A lysine on a helix of the target, an ImmA/IrrE family metallo-endopeptidase from Bacilli, offered a positive charge to a 124-residue nanobody within a site built mainly of helices and loops. The structures and outcomes described here all came from computation, and none was measured.

Target sequence: MMIPSKVNVAGVEYKVVEVENVIIDGSVNYAGSCSYSASKIEILNSLSETKKEQTLVHEMLHACFNEAGFNEQDEDVVNRVSIVLYQVLKDNKLYFGGPKIVIDGME

Starting nanobody: QVQLQESGGGLVQAGGSLRLSCTTSGFTILDAVLSWFRQAPGEEREFVGAIDAGYGYTDYADSVKGRFTISRDNAKNTFYLQMNSLKTEDTAVYYCAKGPDWLTSVFEDNYDYWGQGTQVTVSS

Predicted structure:
């Protein structure tokens, strides 16, 4: 199963790209990143499929906070909530969509 | 093959500090939940703390909060336990481990891969 190449967050389309390295301020200690100005999410391509999915949820949560108008985000809140939210999504068959949407992961 | 090896144990006086290292191979640490456990003689193995290495999020047993810190260095395939303000009750064999999911990180029975252990002895 592959993660999607794009996600829509509050009407903003974010590109999702898998990369060899995620570099934040010269550090390679991160599994993913979210650039609001570029509308881009990067995910480390060497991760397991499950970790890629969890990482995407983490970065989408960052995008949600940004699109909701928060100037600052608490990384501890994002970490804790995204871990639980990922499990909620995995444990439930949720669908709230309207017209057919070509998005990976909806079954 | 997944391997973990602890180093940095030794004898230290109460109030002192010690840093343990866990060198890993066979996986990308950013994919993993990594933890430290410890076992004193005649006791069961006890959770010390864990890190979700992809984002650096940590959690600790109440007995070590504020004194112990877990960190990682992906470039070196290594994660660390910095132990400050050591007490004689911190005397134990310390183990590093890989897996499982973050939500079950306190339960030793859910870990798949373990190091061999390193002795930490805190004298008064």
């Amino acid at each position: 199963m592959m993660i999607p190449s794009k996600v829509n967050v509050a009407g903003v389309e974010y590109k999702v790209v898998e990369v060899e390295n995620v570099i934040i301020d010269g550090s390679v200690n991160y599994a993913g990143s979210c650039s609001y100005s570029a509308s881009k999410i990067e995910i480390l391509n060497s991760l397991s499929e499950t970790k890629k999915e969890q990482t995407l949820v983490h970065e989408m949560l960052h995008a949600c906070f940004n699109e909701a108008g928060f100037n600052e985000q608490d990384e501890d809140v994002v970490n804790r909530v995204s871990i639980v939210l990922y499990q909620v999504l995995k444990d439930n068959k949720l669908y709230f969509g309207g017209p057919k949407i070509v998005i990976d992961g909806m079954e | 093959q997944v391997q973990l090896q602890e180093s940095g144990g030794g004898l230290v006086q109460a109030g002192g500090s010690l840093r343990l290292s866990c060198t890993t191979s066979g996986f990308t640490i950013l994919d993993a939940v990594l933890s430290w456990f410890r076992q004193a003689p005649g006791e069961e193995r006890e959770f010390v703390g864990a890190i979700d290495a992809g984002y650096g999020y940590t959690d600790y047993a109440d007995s070590v909060k504020g004194r112990f810190t877990i960190s990682r260095d992906n470039a070196k395939n290594t994660f660390y336990l910095q132990m400050n303000s050591l007490k004689t009750e911190d005397t134990a064999v310390y183990y590093c481990a890989k897996g499982p999911d973050w939500l079950t990180s306190v339960f030793e029975d859910n870990y798949d891969y373990w190091g061999q252990g390193t002795q930490v002895t805190v004298s008064s």

Residues are numbered sequentially along each chain, without an antibody scheme. The lysine, target K51, met the binder's CDR1 and CDR2 loops, while CDR3 rested on target I83 and Q87 and the framework reached target V28 and N29. Each variant was made from, and compared with, the best design so far, called the reference.

## Variant 1: D52L

Leucine replaced binder D52, the CDR2 aspartate that formed a salt bridge with target K51. Predicted affinity for the D52L variant fell steeply, and the starting design remained the reference. The nanobody could no longer be placed reliably on the target. Leucine is close to aspartate in size but uncharged, so it probably left the lysine without a partner.

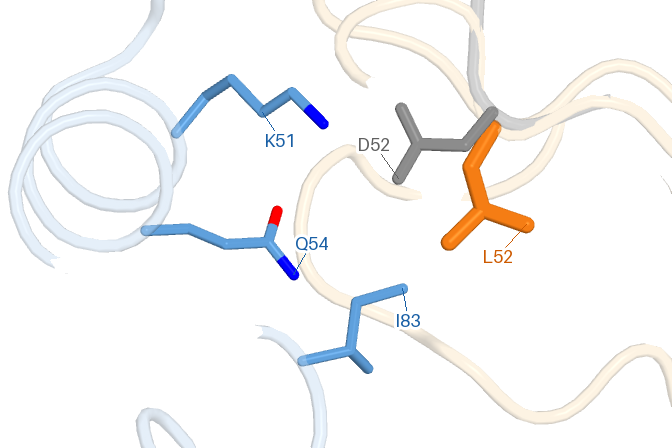
D52L overlaid on the reference pose, with the old side chain in gray, the new one in orange, and target K51, Q54 and I83 in blue. Each close-up shows one of several predicted models, with close polar atoms joined by dashes; the text goes by what most predictions agree on, which may be fewer bonds.

## Variant 2: Y55H

Binder Y55 in CDR2, which lay against target T55 and H58 and hydrogen-bonded to E59, became histidine. The substitution was predicted to leave the nanobody far less able to bind, and it was dropped. No dependable binding geometry emerged. A smaller, more polar ring may have covered this helix poorly.

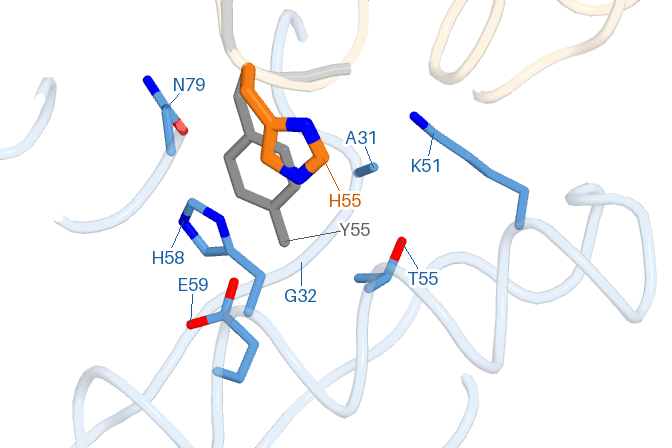
Y55H superimposed on the reference pose, near target T55, H58 and E59.

## Variant 3: D52N

Binder D52, the salt-bridge partner of target K51, was changed to asparagine. All told, the variant was expected to bind much more weakly, and aspartate stayed. Its position on the target was uncertain. Because asparagine preserves the shape of aspartate and can still form hydrogen bonds, the result pointed to the negative charge as the important feature.

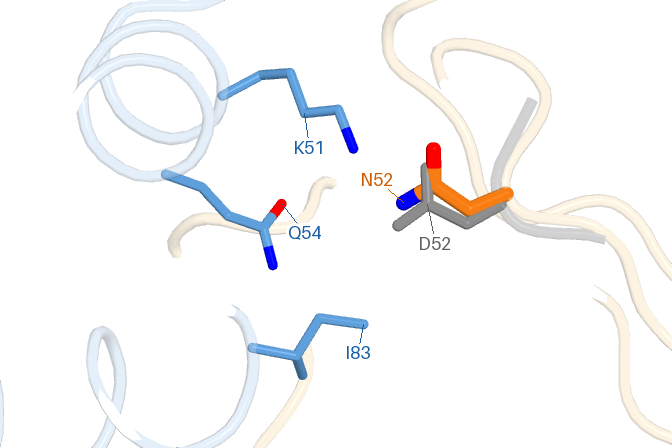
D52N laid onto the reference pose, with target K51, Q54 and I83.

## Variant 4: Y55F

Phenylalanine at binder position 55 retained the ring that met target T55 and H58 but lacked the hydroxyl available to E59. For this variant, the computed strength of binding grew, and it became the reference.

The hydrogen bond to E59 was gone, and the ring now touched target K51 and Q54 as well as T55 and H58. Elsewhere, binder D31 lost contact with target L47. A partly buried hydroxyl must repay the cost of leaving water, and the site may have been better served by a plain ring settling against the carbon portions of these polar side chains.

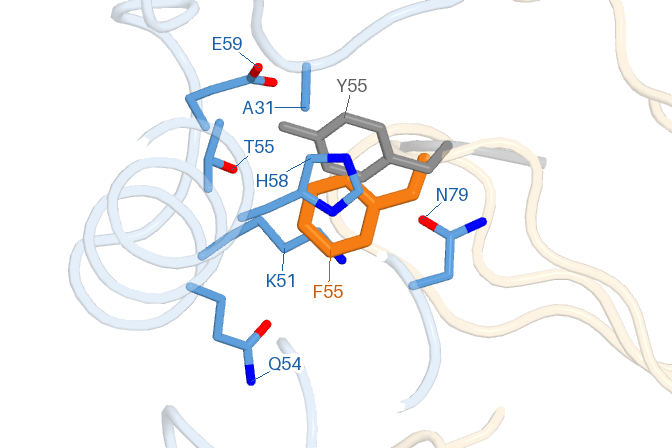
Y55F among target K51, Q54, T55, H58 and E59.

## Variant 5: F55S

Serine took the place of binder F55, whose ring contacted target K51, Q54, T55 and H58. Following F55S, the modelled complex showed severely impaired binding, so phenylalanine was retained. No new contacts could be assigned with confidence. Such a small, polar side chain presumably left most of the ring's space empty.

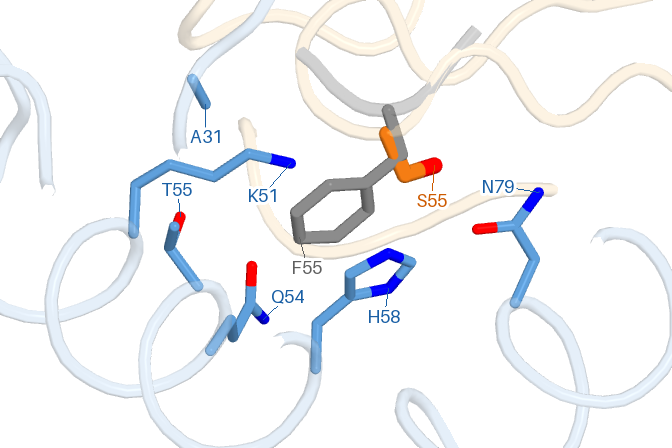
F55S overlaid on the reference pose, beside target K51, Q54, T55 and H58.

## Variant 6: F55I

The same binder ring, lying along the target helix from K51 to H58, was exchanged for isoleucine. Predicted affinity went down sharply, and the reference stood. The variant had no well-defined placement. Hydrophobicity alone seemed insufficient, perhaps because a side chain branched near the backbone lacks the reach and flat face of a phenyl ring.

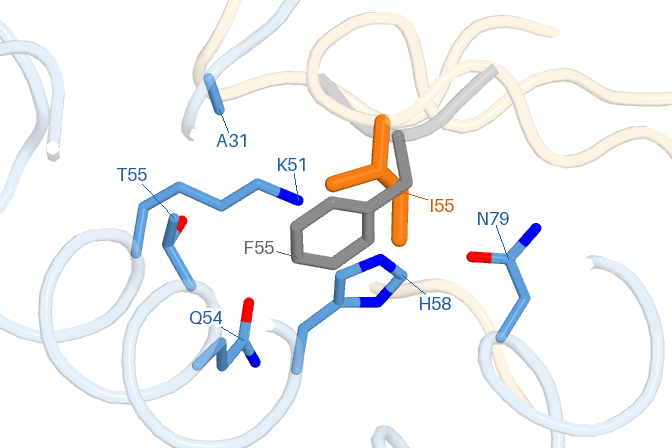
F55I superimposed on the reference pose, with target K51, Q54, T55 and H58.

## Variant 7: G54Q and Y57H

Glutamine replaced binder G54, whose backbone hydrogen-bonded to that of target A31. Histidine replaced binder Y57, which touched target N79, R80 and I83 and hydrogen-bonded to R80. Together they were predicted to leave the nanobody much less able to bind, and neither was kept.

The arrangement of the complex was uncertain. A side chain at position 54 could have crowded the backbone pairing, and histidine could have packed less well at 57, but the two effects were not separable.

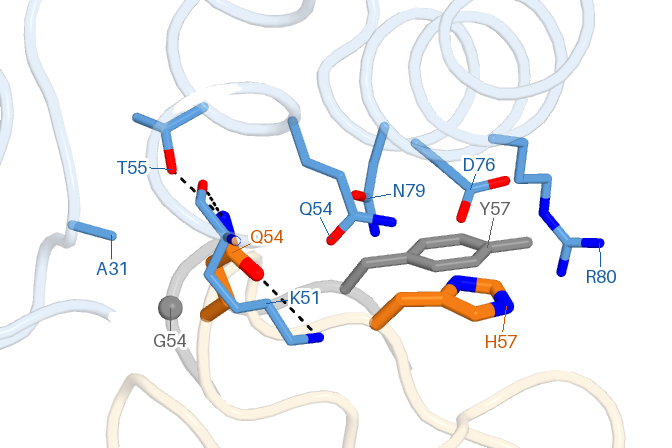
G54Q and Y57H, with target A31, K51, N79 and R80.

## Variant 8: D52Q and F55K

Binder D52, paired with target K51, became glutamine, while binder F55, against target K51, Q54, T55 and H58, became lysine. Overall, the variant was computed to bind far more weakly and was set aside. It yielded no trustworthy contacts. Removing an acid while adding a positive charge near K51 plausibly turned attraction into repulsion, although loss of the ring might have sufficed.

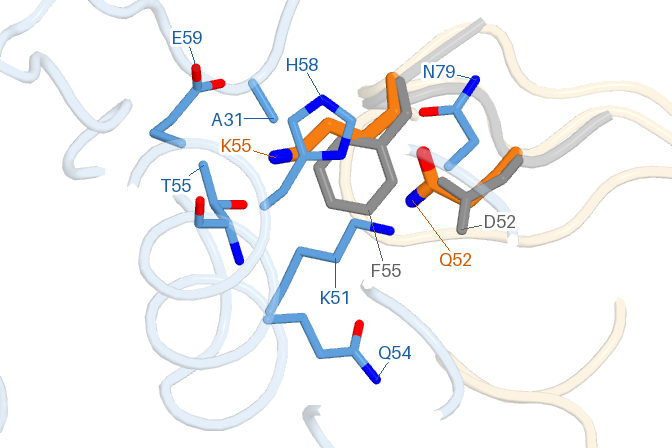
D52Q and F55K laid onto the reference pose, near target K51, Q54, H58 and E59.

## Variant 9: I29F and Y57L

Binder I29 in CDR1, which had no persistent target contact, became phenylalanine. Binder Y57, which lay on target N79, R80 and I83 with a hydrogen bond to R80, became leucine. The predicted strength of binding grew greatly, and both substitutions entered the reference.

L57 packed against N79 and R80, while F29 made no consistent contact with the target. Elsewhere, binder T28 gained a hydrogen bond to the backbone of target S46, binder D31 packed against target S48, and the backbone of binder T58 hydrogen-bonded to R80. Phenylalanine may have shaped CDR1 from within, and leucine may have let CDR2 sit closer. Neither could be credited alone.

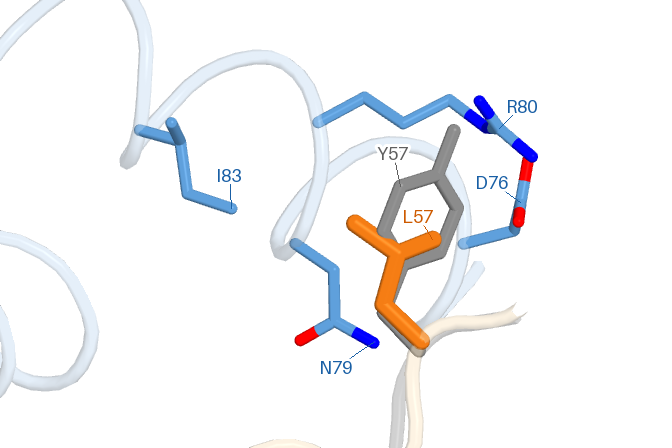
Y57L beside target D76, N79, R80 and I83.

## Variant 10: G54V and F55V

Valine replaced both binder G54, the backbone partner of target A31, and binder F55, which in this reference touched target Q54, T55, H58 and I83. Following these substitutions, predicted binding was badly impaired, and the reference was unchanged. No reliable complex was obtained. The pair probably added bulk where there was little room and removed it where a ring was useful.

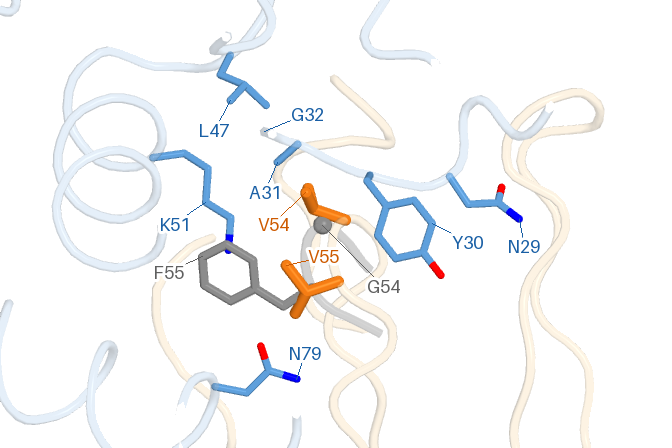
G54V and F55V overlaid on the reference pose, with target Y30, A31, K51 and N79.

## Variant 11: G54L

Binder G54, hydrogen-bonded through its backbone to target A31, was changed on its own to leucine. Predicted affinity fell by a wide margin, and glycine stayed. The nanobody's placement was again unresolved. As with the glutamine and valine variants, a likely explanation was that the close approach of two backbones left no space for a bulky side chain.

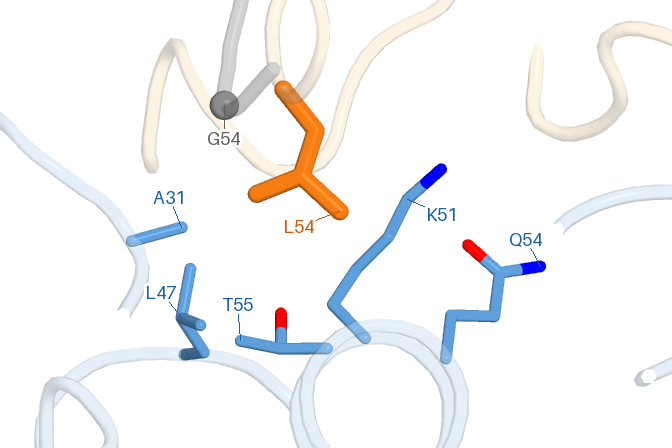
G54L near target A31, L47, K51 and T55.

## Variant 12: L30S and N110R

Binder L30 in CDR1, nestled against target N29, Y30 and L44, became serine. Binder N110 in CDR3, which had no lasting target contact, became arginine. The pair was expected to leave the nanobody far less able to bind and was discarded. No convincing pose remained. Loss of the leucine's nonpolar packing was the simpler explanation, though an effect of the arginine could not be excluded.

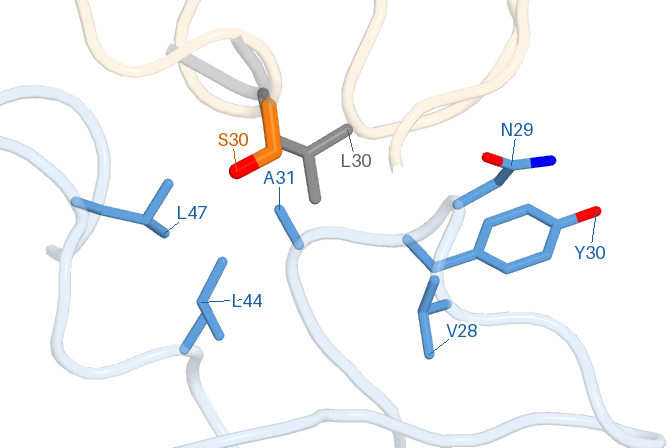
L30S superimposed on the reference pose, with target N29, Y30 and L44.

## Variant 13: L57S

Serine replaced binder L57, which rested on target N79 and R80. All told, the variant was predicted to bind much more weakly, and leucine was retained. S57 touched only N79, and a salt bridge between binder D59 and target R80 disappeared. The larger side chain may have helped hold the arginine where its charged tip could meet the aspartate.

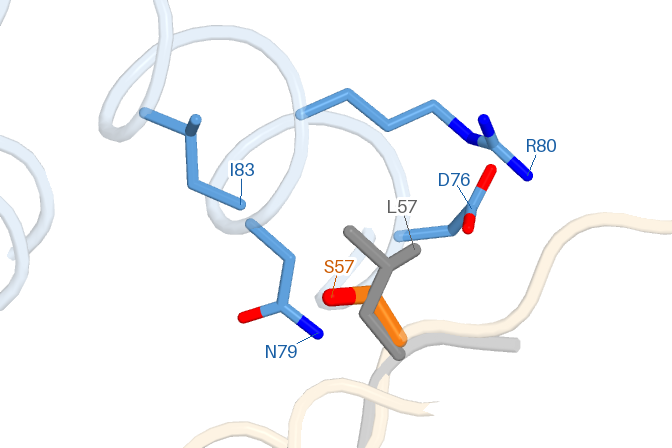
L57S with target D76, N79, R80 and I83.

## Variant 14: D52E

Binder D52, the counter-charge to target K51, was lengthened by one carbon to glutamate. The computed strength of binding persisted at about the same level, and the reference kept aspartate. E52 also formed the salt bridge. Set beside the neutral replacements, this suggested that charge mattered more than exact length, perhaps because the flexible lysine could adjust.

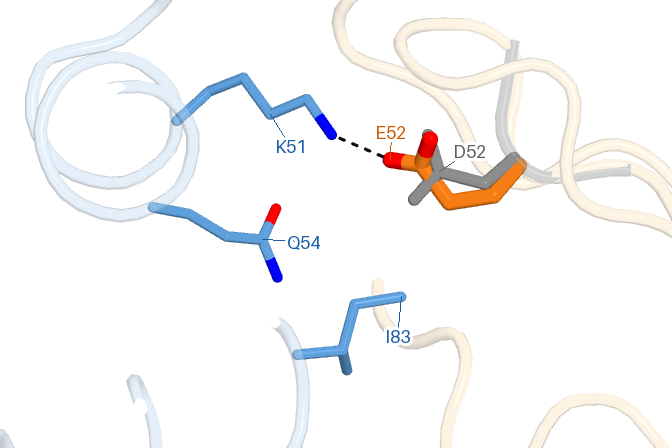
D52E beside target K51, Q54 and I83.

## Variant 15: P100D

Binder P100, a CDR3 residue without stable contact to the target, became aspartate. Following P100D, the modelled complex showed improved binding, and the variant became the reference. D100 had no regular target partner either, so the contacts did not explain the gain. Removing proline's backbone constraint might have helped the loop that carried binder W102 and L103.

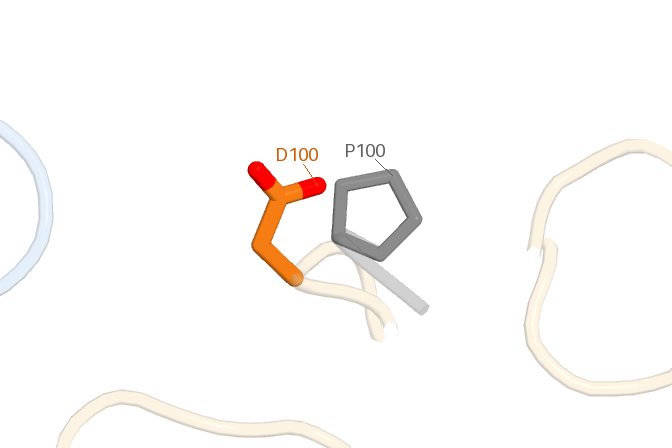
P100D in the binder, with no target residue close enough to be drawn.

## Variant 16: L30V

Binder L30, in contact with target N29, Y30 and L44, was shortened to valine. Predicted affinity dropped steeply, and leucine stayed. V30 only grazed target L44, L47 and K51. Binder D59 also lost its salt bridge to target R80, and binder N74 its hydrogen bond to the backbone of target V28. Valine was apparently too short to fill the patch, and the distant losses suggested a shift in how the nanobody sat.

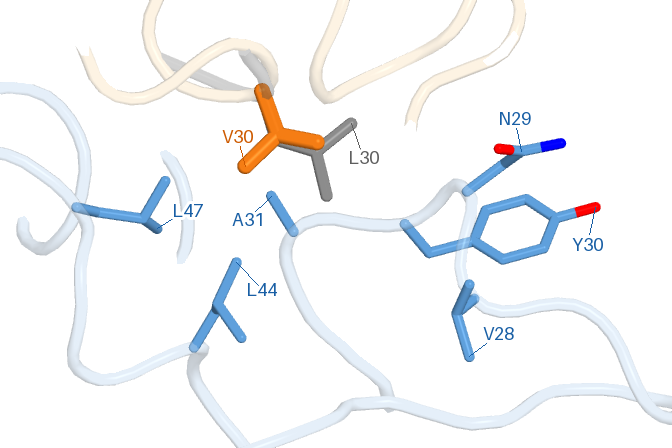
L30V among target V28, N29, Y30, L44 and L47.

## Variant 17: F55N

Asparagine replaced binder F55, which now contacted target K51, Q54, T55, H58 and I83 and hydrogen-bonded through its backbone to N79. The substitution was predicted to leave the nanobody far less able to bind and was not adopted. Its contacts could not be established. A short amide, like the other small or polar replacements, probably could not supply the ring's broad nonpolar surface.

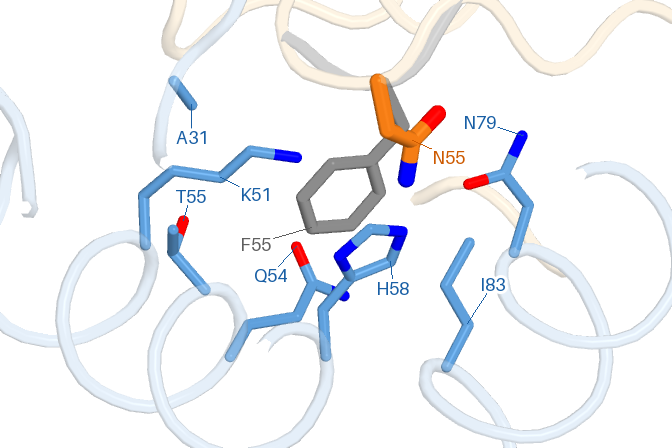
F55N laid onto the reference pose, with target K51, Q54, T55, H58, N79 and I83.

## The resulting design

The best design overall was variant 15, which carried I29F, Y55F, Y57L and P100D and was predicted to bind far better than the starting nanobody.

Final sequence: QVQLQESGGGLVQAGGSLRLSCTTSGFTFLDAVLSWFRQAPGEEREFVGAIDAGFGLTDYADSVKGRFTISRDNAKNTFYLQMNSLKTEDTAVYYCAKGDDWLTSVFEDNYDYWGQGTQVTVSS

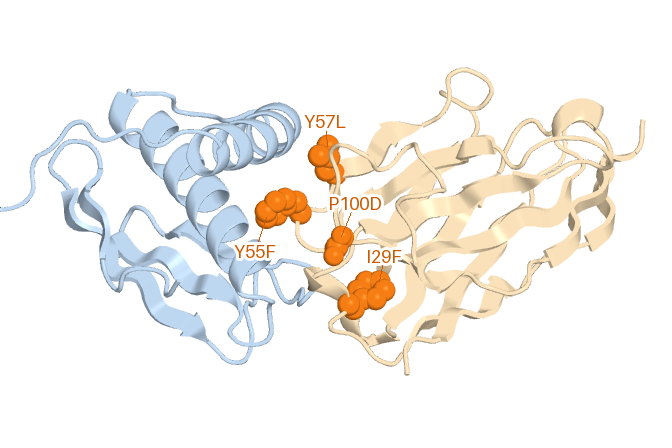
The whole final complex, with the target in pale blue, the binder in pale orange, and the side chains that differ from the start as orange spheres.

## What the target asked of a binder

In CDR2, the predictions favored an acid at binder position 52, either aspartate or glutamate, opposite target K51. They favored glycine at 54 for the backbone pairing with target A31, and a six-membered aromatic ring at 55 along the helix from target K51 to H58, with phenylalanine ahead of tyrosine. Leucine at 57 suited target N79 and R80, where the backbone of binder T58 and the charge of binder D59 also held the arginine.

In CDR1, the predictions favored the full reach of leucine at 30 against target N29, Y30 and L44. Binder T28, D31, R72, N74, W102 and L103 completed the interface but were never varied. Away from direct contact, aspartate was preferred to proline at 100, while phenylalanine at 29 was supported only in combination with leucine at 57.

The changes to avoid, on these predictions, were neutralizing position 52, adding bulk at 54, replacing the ring at 55 with an aliphatic or smaller polar side chain, and shortening the leucine at 30 or 57.